A nanobody against a Lactobacillaceae DNA-binding protein

The starting design is a nanobody of 116 residues that sits with all three CDR loops against a largely helical face of a DNA-binding protein from Lactobacillaceae. None of these binders was made or assayed; the structures and the effects on binding are all computed.

Target sequence: MAFDPNGSRMFNIQGLMEEMQTSREKVESLVSMPGCPEFYYPNQKRPVYPESEMLAFIKAKTTYKRPM

Starting design: QVQLVESGGGLVQPRGSLRLSCAASGFKSLILYMSWYRQAPGKEREMVSTIYVFAGTTVYSDSVKGRFTISRDNAKNTVYLHMNSLKPEDTAVYYCNAATLDGDPWGQGTQVTVSS

Here is the predicted structure of the unmutated complex.
Amino acid sequence: MAFDPNGSRMFNIQGLMEEMQTSREKVESLVSMPGCPEFYYPNQKRPVYPESEMLAFIKAKTTYKRPM
Amino acid sequence: QVQLVESGGGLVQPRGSLRLSCAASGFKSLILYMSWYRQAPGKEREMVSTIYVFAGTTVYSDSVKGRFTISRDNAKNTVYLHMNSLKPEDTAVYYCNAATLDGDPWGQGTQVTVSS
Repeated sequence: MAFDPNGSRMFNIQGLMEEMQTSREKVESLVSMPGCPEFYYPNQKRPVYPESEMLAFIKAKTTYKRPM
Repeated sequence: QVQLVESGGGLVQPRGSLRLSCAASGFKSLILYMSWYRQAPGKEREMVSTIYVFAGTTVYSDSVKGRFTISRDNAKNTVYLHMNSLKPEDTAVYYCNAATLDGDPWGQGTQVTVSS
């Protein structure tokens, strides 16, 4: 079971795919955006994505969106 | 290309109810959230409600809280606006909008008229 320090859910890529009912490719596009929150448990190489921080990131999409 | 198609608008008496639907199709990019907006004659378009795909979080304008409910059918990529206790002030064209990684398309709108 995954949790963030504030008690919300923690998602890996598969969890985001299930939560958002979308493909791995689309989830990877989301989490690759600049400013996407990442959390690393000790001794883990892959990040997880905290629920509350991800929601805030998505809500502010246009504010954090950068032209490429 | 992407399309948002609204339906369910119509003429209804005060204190009546309607359910609006917005069906999303053709999206190649991830949909982050979907919203209902409305525009009455002579007024600016205003946000009514938003549902985030992530966590299912919902937001409502103060003018509709407690009367309207937004929901999403995860299997059909369709968003609903359940409107109860309708008032003449709710008369407007209701528009569906989606926020995606690649753009924020709008639907064509559906007319809701609440007669007195």

Numbering is sequential along each chain and follows no antibody scheme. From CDR2, F54 reaches into a mostly hydrophobic pocket formed by target F11, L16, E19, M20, E51, M54, L55 and I58. Beside it, binder Y52 lies across target L55, I58 and K59, and the backbone of binder A55 hydrogen-bonds to target E19. L30 of CDR1 nestles among target M20, T22, K26 and the target's own L30, while L101 of CDR3 covers target S29, L30 and M33. Each step alters the running best, initially this design, and is compared with it.

The first step is Y52->D in CDR2, and predicted affinity falls sharply. The tyrosine offers a broad ring to target L55, I58 and K59, whereas aspartate is short and charged, a likely mismatch for that largely aliphatic surface. The variant cannot be placed reliably on the target, so its contacts are unknown.

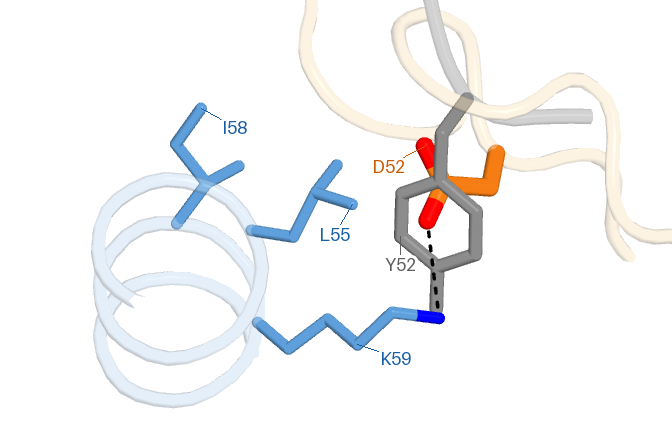
Y52->D, with the old side chain in gray, the new one in orange, and target L55, I58 and K59 in blue. Throughout, dashed lines are the polar contacts of just the one model drawn; some don't hold up in repeat predictions, and the text doesn't count them.

In CDR1, L32->R + Y33->L is computed to be unfavorable. Binder L32 rests on target L30, and Y33 only grazes target I58 and K61. No dependable binding mode emerges after the swaps. A charge beside the target's leucine may be costly, but its effect cannot be separated from the loss of the ring.

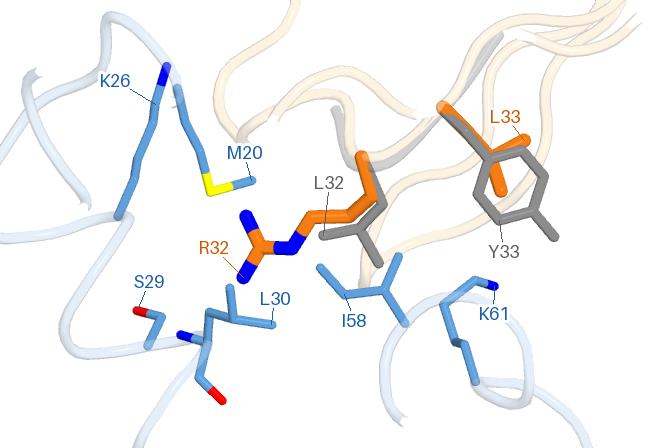
L32->R + Y33->L, overlaid on the earlier design's pose, with target residues including L30, I58 and K61.

With Y52->D + T57->G, both in CDR2, the nanobody is predicted to bind worse. Both original side chains lean on target L55, so the pair plausibly leaves that leucine poorly covered, although the variant's position is too uncertain to show this.

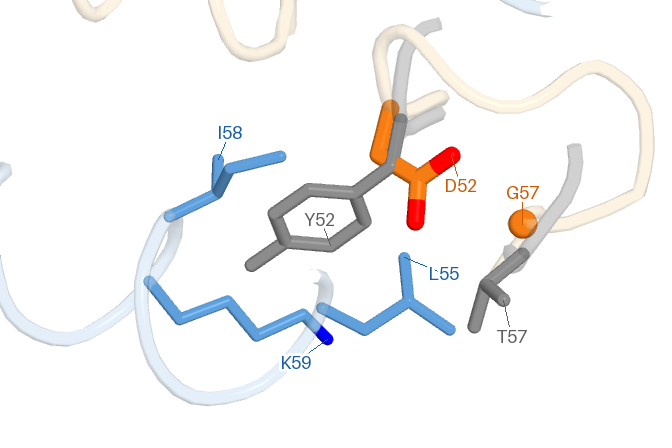
Y52->D + T57->G beside target L55, I58 and K59.

The next swap is G56->S in CDR2, and predicted affinity rises. Serine, like the glycine before it, hardly reaches target E19. The difference appears next door, where binder A55 now settles against target E51. Serine allows fewer backbone conformations than glycine and may steady the loop in a useful shape. This variant becomes the running best.

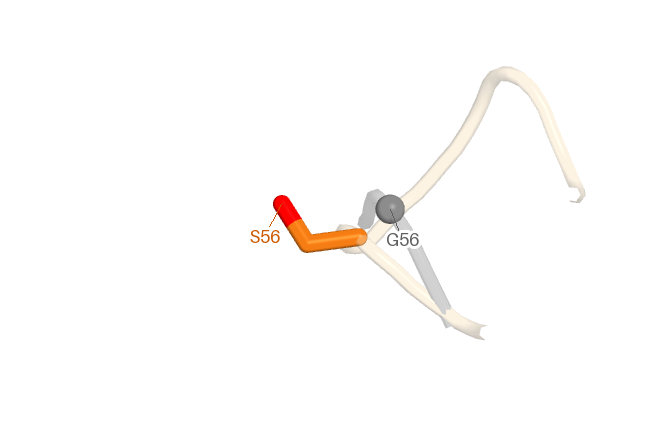
G56->S, with no target residue near enough to be drawn.

On the design carrying S56, Y52->D is computed to be strongly unfavorable. The ring that lies on target L55, I58 and K59 is removed, and again no trustworthy pose remains. Whatever the serine contributes, it does not make up for this swap.

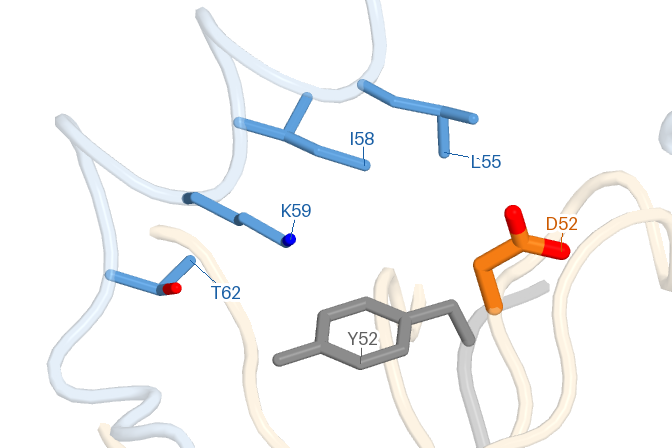
Y52->D with target L55, I58, K59 and T62.

Predicted affinity falls with T57->F in CDR2. Threonine touches target L55, and phenylalanine keeps that contact while extending to target K59. The contacts alone do not explain the loss, though a large ring may be awkward to accommodate so close to binder Y52, which uses the same target residues.

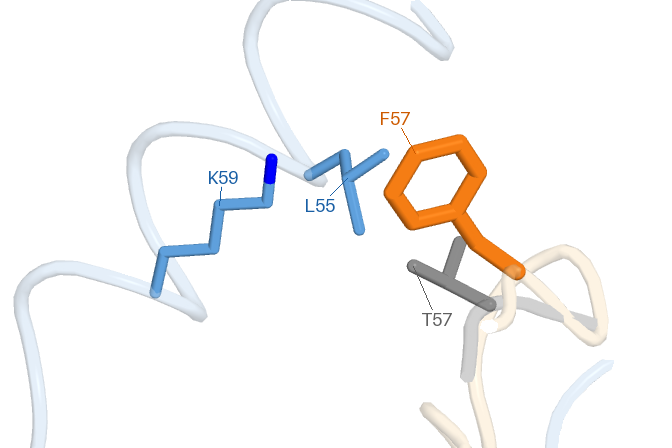
T57->F next to target L55 and K59.

Y33->T + T57->S, spanning CDR1 and CDR2, is computed to be favorable. In the running best, binder Y33 now rests on target T62, and threonine does likewise. Serine at 57 keeps the contact with target L55, while binder A55 parts from target E51. Smaller side chains may make the same contacts with less crowding, but neither swap can be credited separately. Both are carried forward with S56.

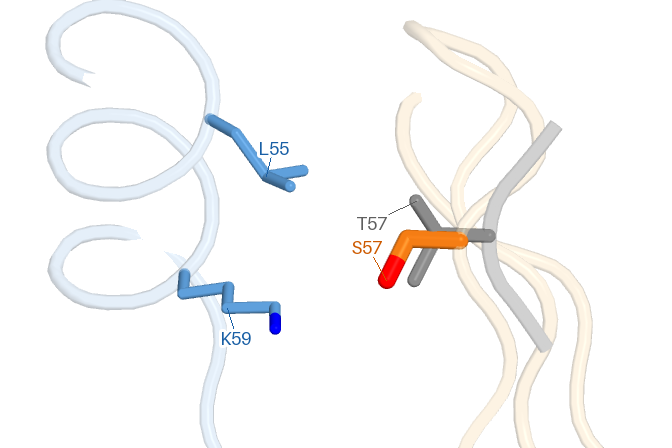
T57->S next to target L55 and K59.

The CDR2 swap V53->Y gives a design predicted to bind better. Valine sits against target M20, yet the larger tyrosine only brushes target E19 and M20, so direct packing is an unlikely explanation. Binder A55 regains its contact with target E51, which suggests an effect on how the loop is seated. Y53 joins T33, S56 and S57 in the running best.

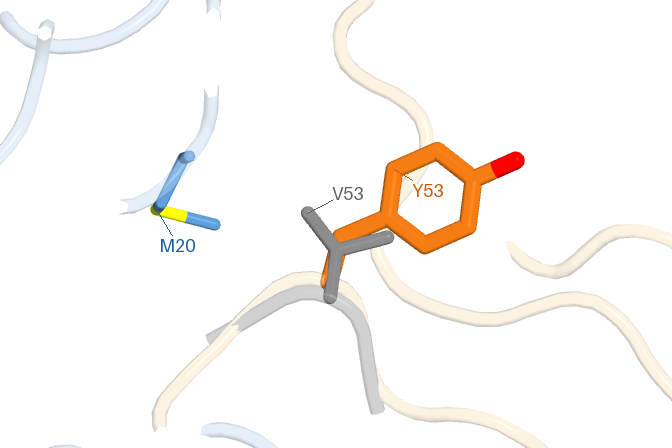
V53->Y beside target M20.

When L30->D + Y52->Q alters CDR1 and CDR2 together, predicted affinity falls steeply. The binder's leucine fits among target M20, T22, K26 and L30, and its tyrosine now lies on target I58 and K59. The variant has no well-defined placement. Polar side chains probably serve both patches poorly, and the share of each swap is unknown.

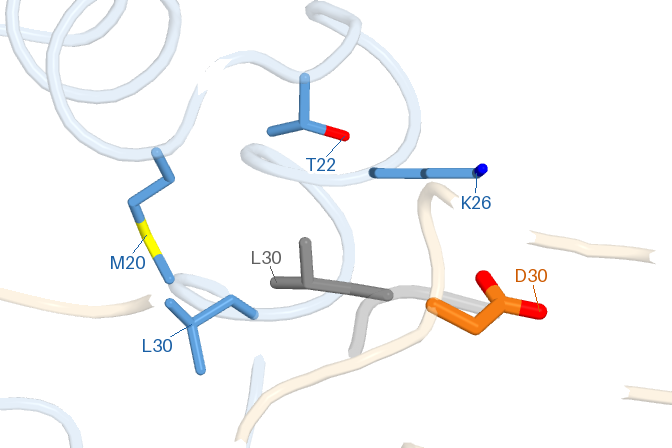
L30->D, overlaid on the earlier design's pose, with target M20, T22, K26 and L30.

L32->F in CDR1 is computed to be unfavorable. In the running best this leucine meets target T62, and phenylalanine adds target M20, L30 and I58, while binder D102 gains a salt bridge to target K26. However, contacts that the running best makes with the target's C-terminal tail come apart. Framework Y37 loses its hydrogen bond to the backbone of target K65, framework R45 leaves target P67, and A99 of CDR3 leaves target T62. The ring may gain local packing by shifting the rest of the nanobody.

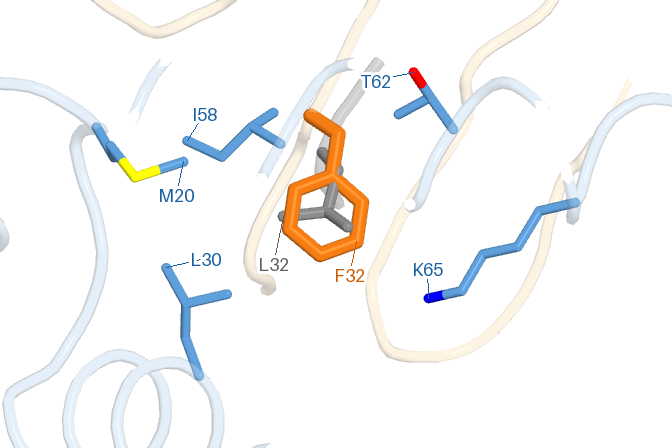
L32->F among target M20, L30, I58, T62 and K65.

The CDR2 pair Y52->E + Y53->G is predicted to bind far worse. Glutamate touches target L55 and K59 but gives up the tyrosine's contact with target I58, and position 53 remains at the fringe of target E19 and M20. At the tail, the hydrogen bond from binder Y37 and the packing of binder R45 disappear, as does a salt bridge from binder D104 to target K65. Lost aromatic surface and a more flexible loop could both contribute.

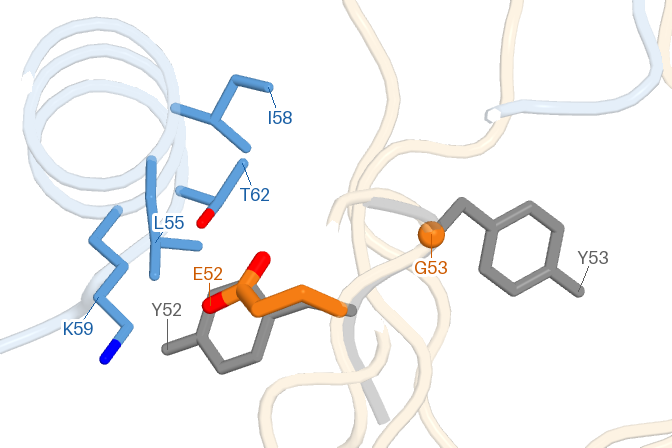
Y52->E + Y53->G with target L55, I58, K59 and T62.

For K28->V + L30->N in CDR1, predicted affinity falls by a wide margin. Binder K28 only skims target K26, and valine finds no lasting contact. Asparagine at 30 hydrogen-bonds to target K26 but abandons target M20, T22 and L30. Binder S29 picks up target T22, binder L101 trades target S29 and M33 for K26, and binder Y37 loses its hydrogen bond. The new polar contacts seem a poor exchange for hydrophobic packing, though neither swap is isolated.

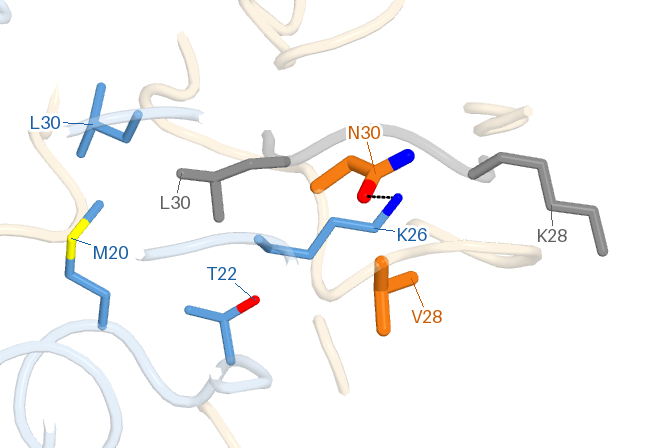
K28->V + L30->N with target M20, T22, K26 and L30.

Y52->R + L101->F, in CDR2 and CDR3, is computed to be highly unfavorable. The swaps replace the tyrosine on target I58 and K59 and the leucine on target S29, L30 and M33, and the resulting complex is too uncertain to read. Repulsion between arginine and target K59 is one possible cause, and a poor fit of the phenylalanine is another.

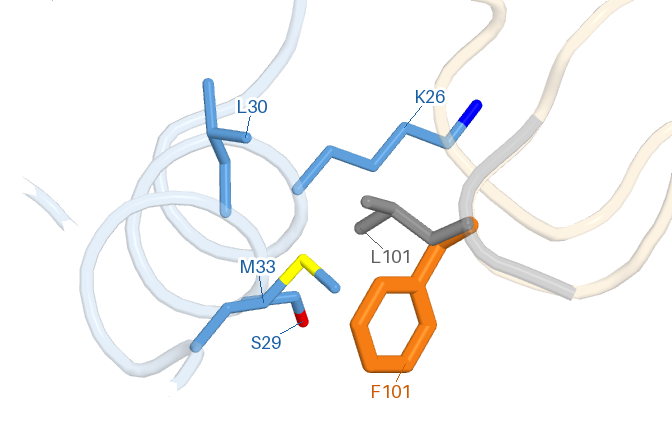
L101->F, overlaid on the earlier design's pose, with target K26, S29, L30 and M33.

Applied to the present running best, Y52->D makes predicted affinity fall sharply. This time the variant can be placed, and the aspartate forms a salt bridge with target K59. It no longer covers target I58, however, and binder R45, A55 and S57 separate from target P67, E51 and L55, respectively. Neither the ion pair nor a new hydrogen bond from binder R72 to the backbone of target M20 appears to compensate. Surface salt bridges often yield little, because water already solvates both charges well.

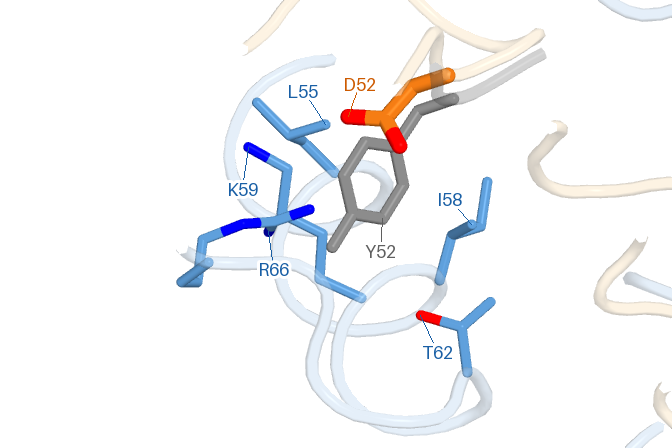
Y52->D with target L55, I58, K59, T62 and R66.

The CDR1 variant L30->M is predicted to bind worse. Methionine retains the leucine's contacts with target M20, T22, K26 and L30 and also reaches target V27, so lost contacts are not the explanation. Its more flexible chain may cost more to hold still, or the site may prefer leucine's branched shape.

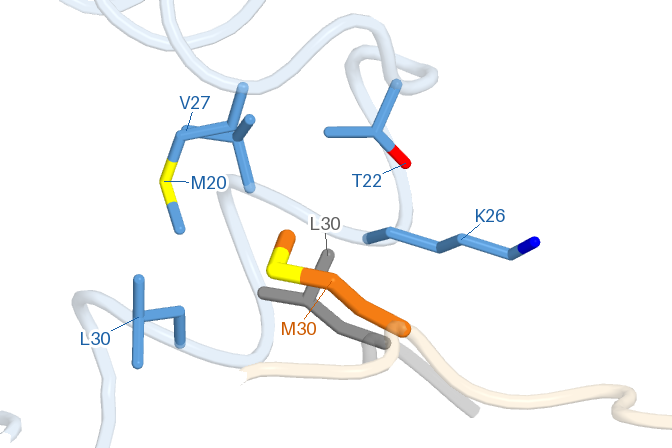
L30->M among target M20, T22, K26, V27 and L30.

With S56->R + L101->F, in CDR2 and CDR3, predicted affinity falls. Arginine stays as marginal to target E19 as serine, forming no salt bridge. Phenylalanine keeps target L30 and M33 but loses target S29. Elsewhere, binder K28 gains a backbone hydrogen bond with target K26, and binder Y37 loses its bond to target K65. A flat ring may suit this patch less well than leucine, but the arginine could also be responsible.

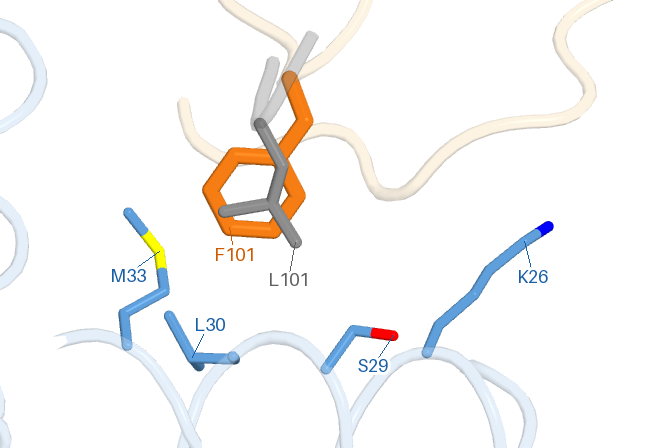
L101->F beside target K26, S29, L30 and M33.

On its own, L101->N in CDR3 is computed to be unfavorable. Asparagine hydrogen-bonds to target S29 but lacks the leucine's packing against target L30 and M33. Binder L30 also slips off target M20, and the tail loses its hydrogen bond from binder Y37 and its contact with binder R45. Since asparagine and leucine are similar in shape, the result suggests that nonpolar character matters here.

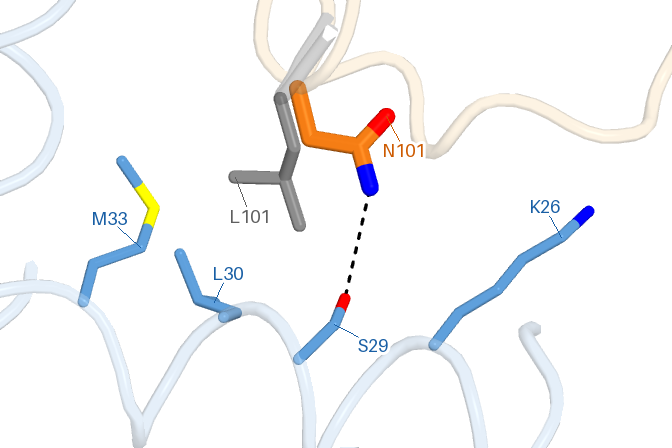
L101->N beside target K26, S29, L30 and M33.

The CDR1 pair L30->F + L32->Y is predicted to bind much worse. Phenylalanine keeps target M20, T22 and L30 but loses K26, and tyrosine exchanges target T62 for L30, I58 and K61. Meanwhile, binder L101 comes away from target S29 and L30. The rings, converging on the same target leucine, may crowd out CDR3.

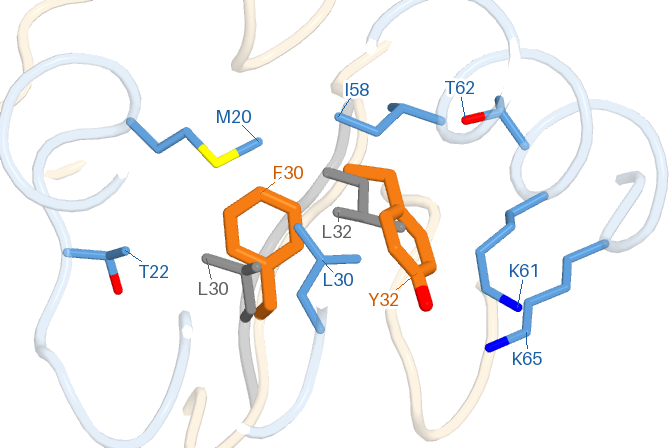
L30->F + L32->Y with target residues including M20, T22, L30, I58, K61 and T62.

K28->Q in CDR1 leaves predicted affinity essentially unchanged. Lysine and glutamine both make only glancing contact with target K26, so the charge at this peripheral position seems to matter little. The running best keeps its lysine.

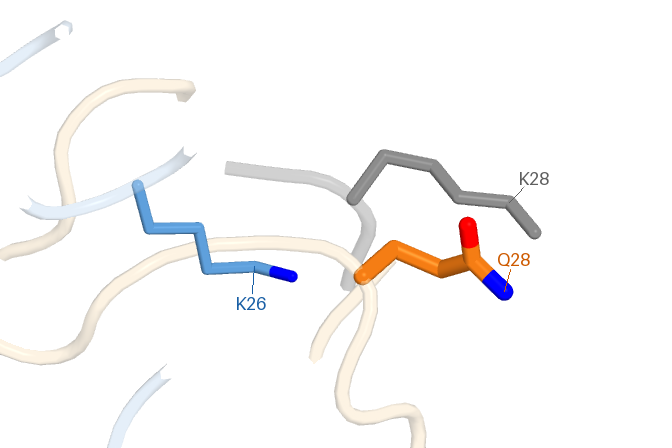
K28->Q near target K26.

The best design overall carries Y33->T + V53->Y + G56->S + T57->S and is predicted to bind far better than the start, with moderate confidence in its modelled interface.

Final design: QVQLVESGGGLVQPRGSLRLSCAASGFKSLILTMSWYRQAPGKEREMVSTIYYFASSTVYSDSVKGRFTISRDNAKNTVYLHMNSLKPEDTAVYYCNAATLDGDPWGQGTQVTVSS

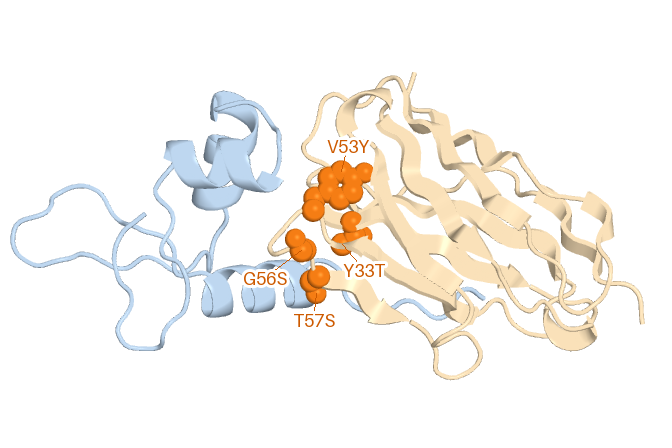
The whole final complex, with the target in pale blue, the binder in pale orange and the side chains that differ from the start as orange spheres.

Against this target, the predictions favor a binder that covers the hydrophobic helical face with closely fitting side chains. These are tyrosine at binder position 52 over target I58 and K59, leucine at 30 against target M20, T22, K26 and L30, and leucine at 101 against target S29, L30 and M33. Binder F54 fills the central pocket, although it is never varied and its importance is inferred from the structure alone. Around this core, the preferred combination is leucine at 32, tyrosine at 53, and small hydroxyl-bearing residues at 33, 56 and 57. Binder Y37, R45, M47, D104 and W106 extend the interface along Y64, K65 and P67 of the target's tail, and several variants with lower predicted affinity loosen that hold.

The predictions disfavor charged or amide side chains at binder positions 30 and 52 and asparagine at 101, even where a salt bridge or hydrogen bond results, though several of these appear only in paired swaps. They also disfavor methionine at 30 and phenylalanine at 32 or 57, each of which touches more of the target yet lowers predicted affinity. What they favor is a side chain that fits its own patch and leaves the rest of the interface seated.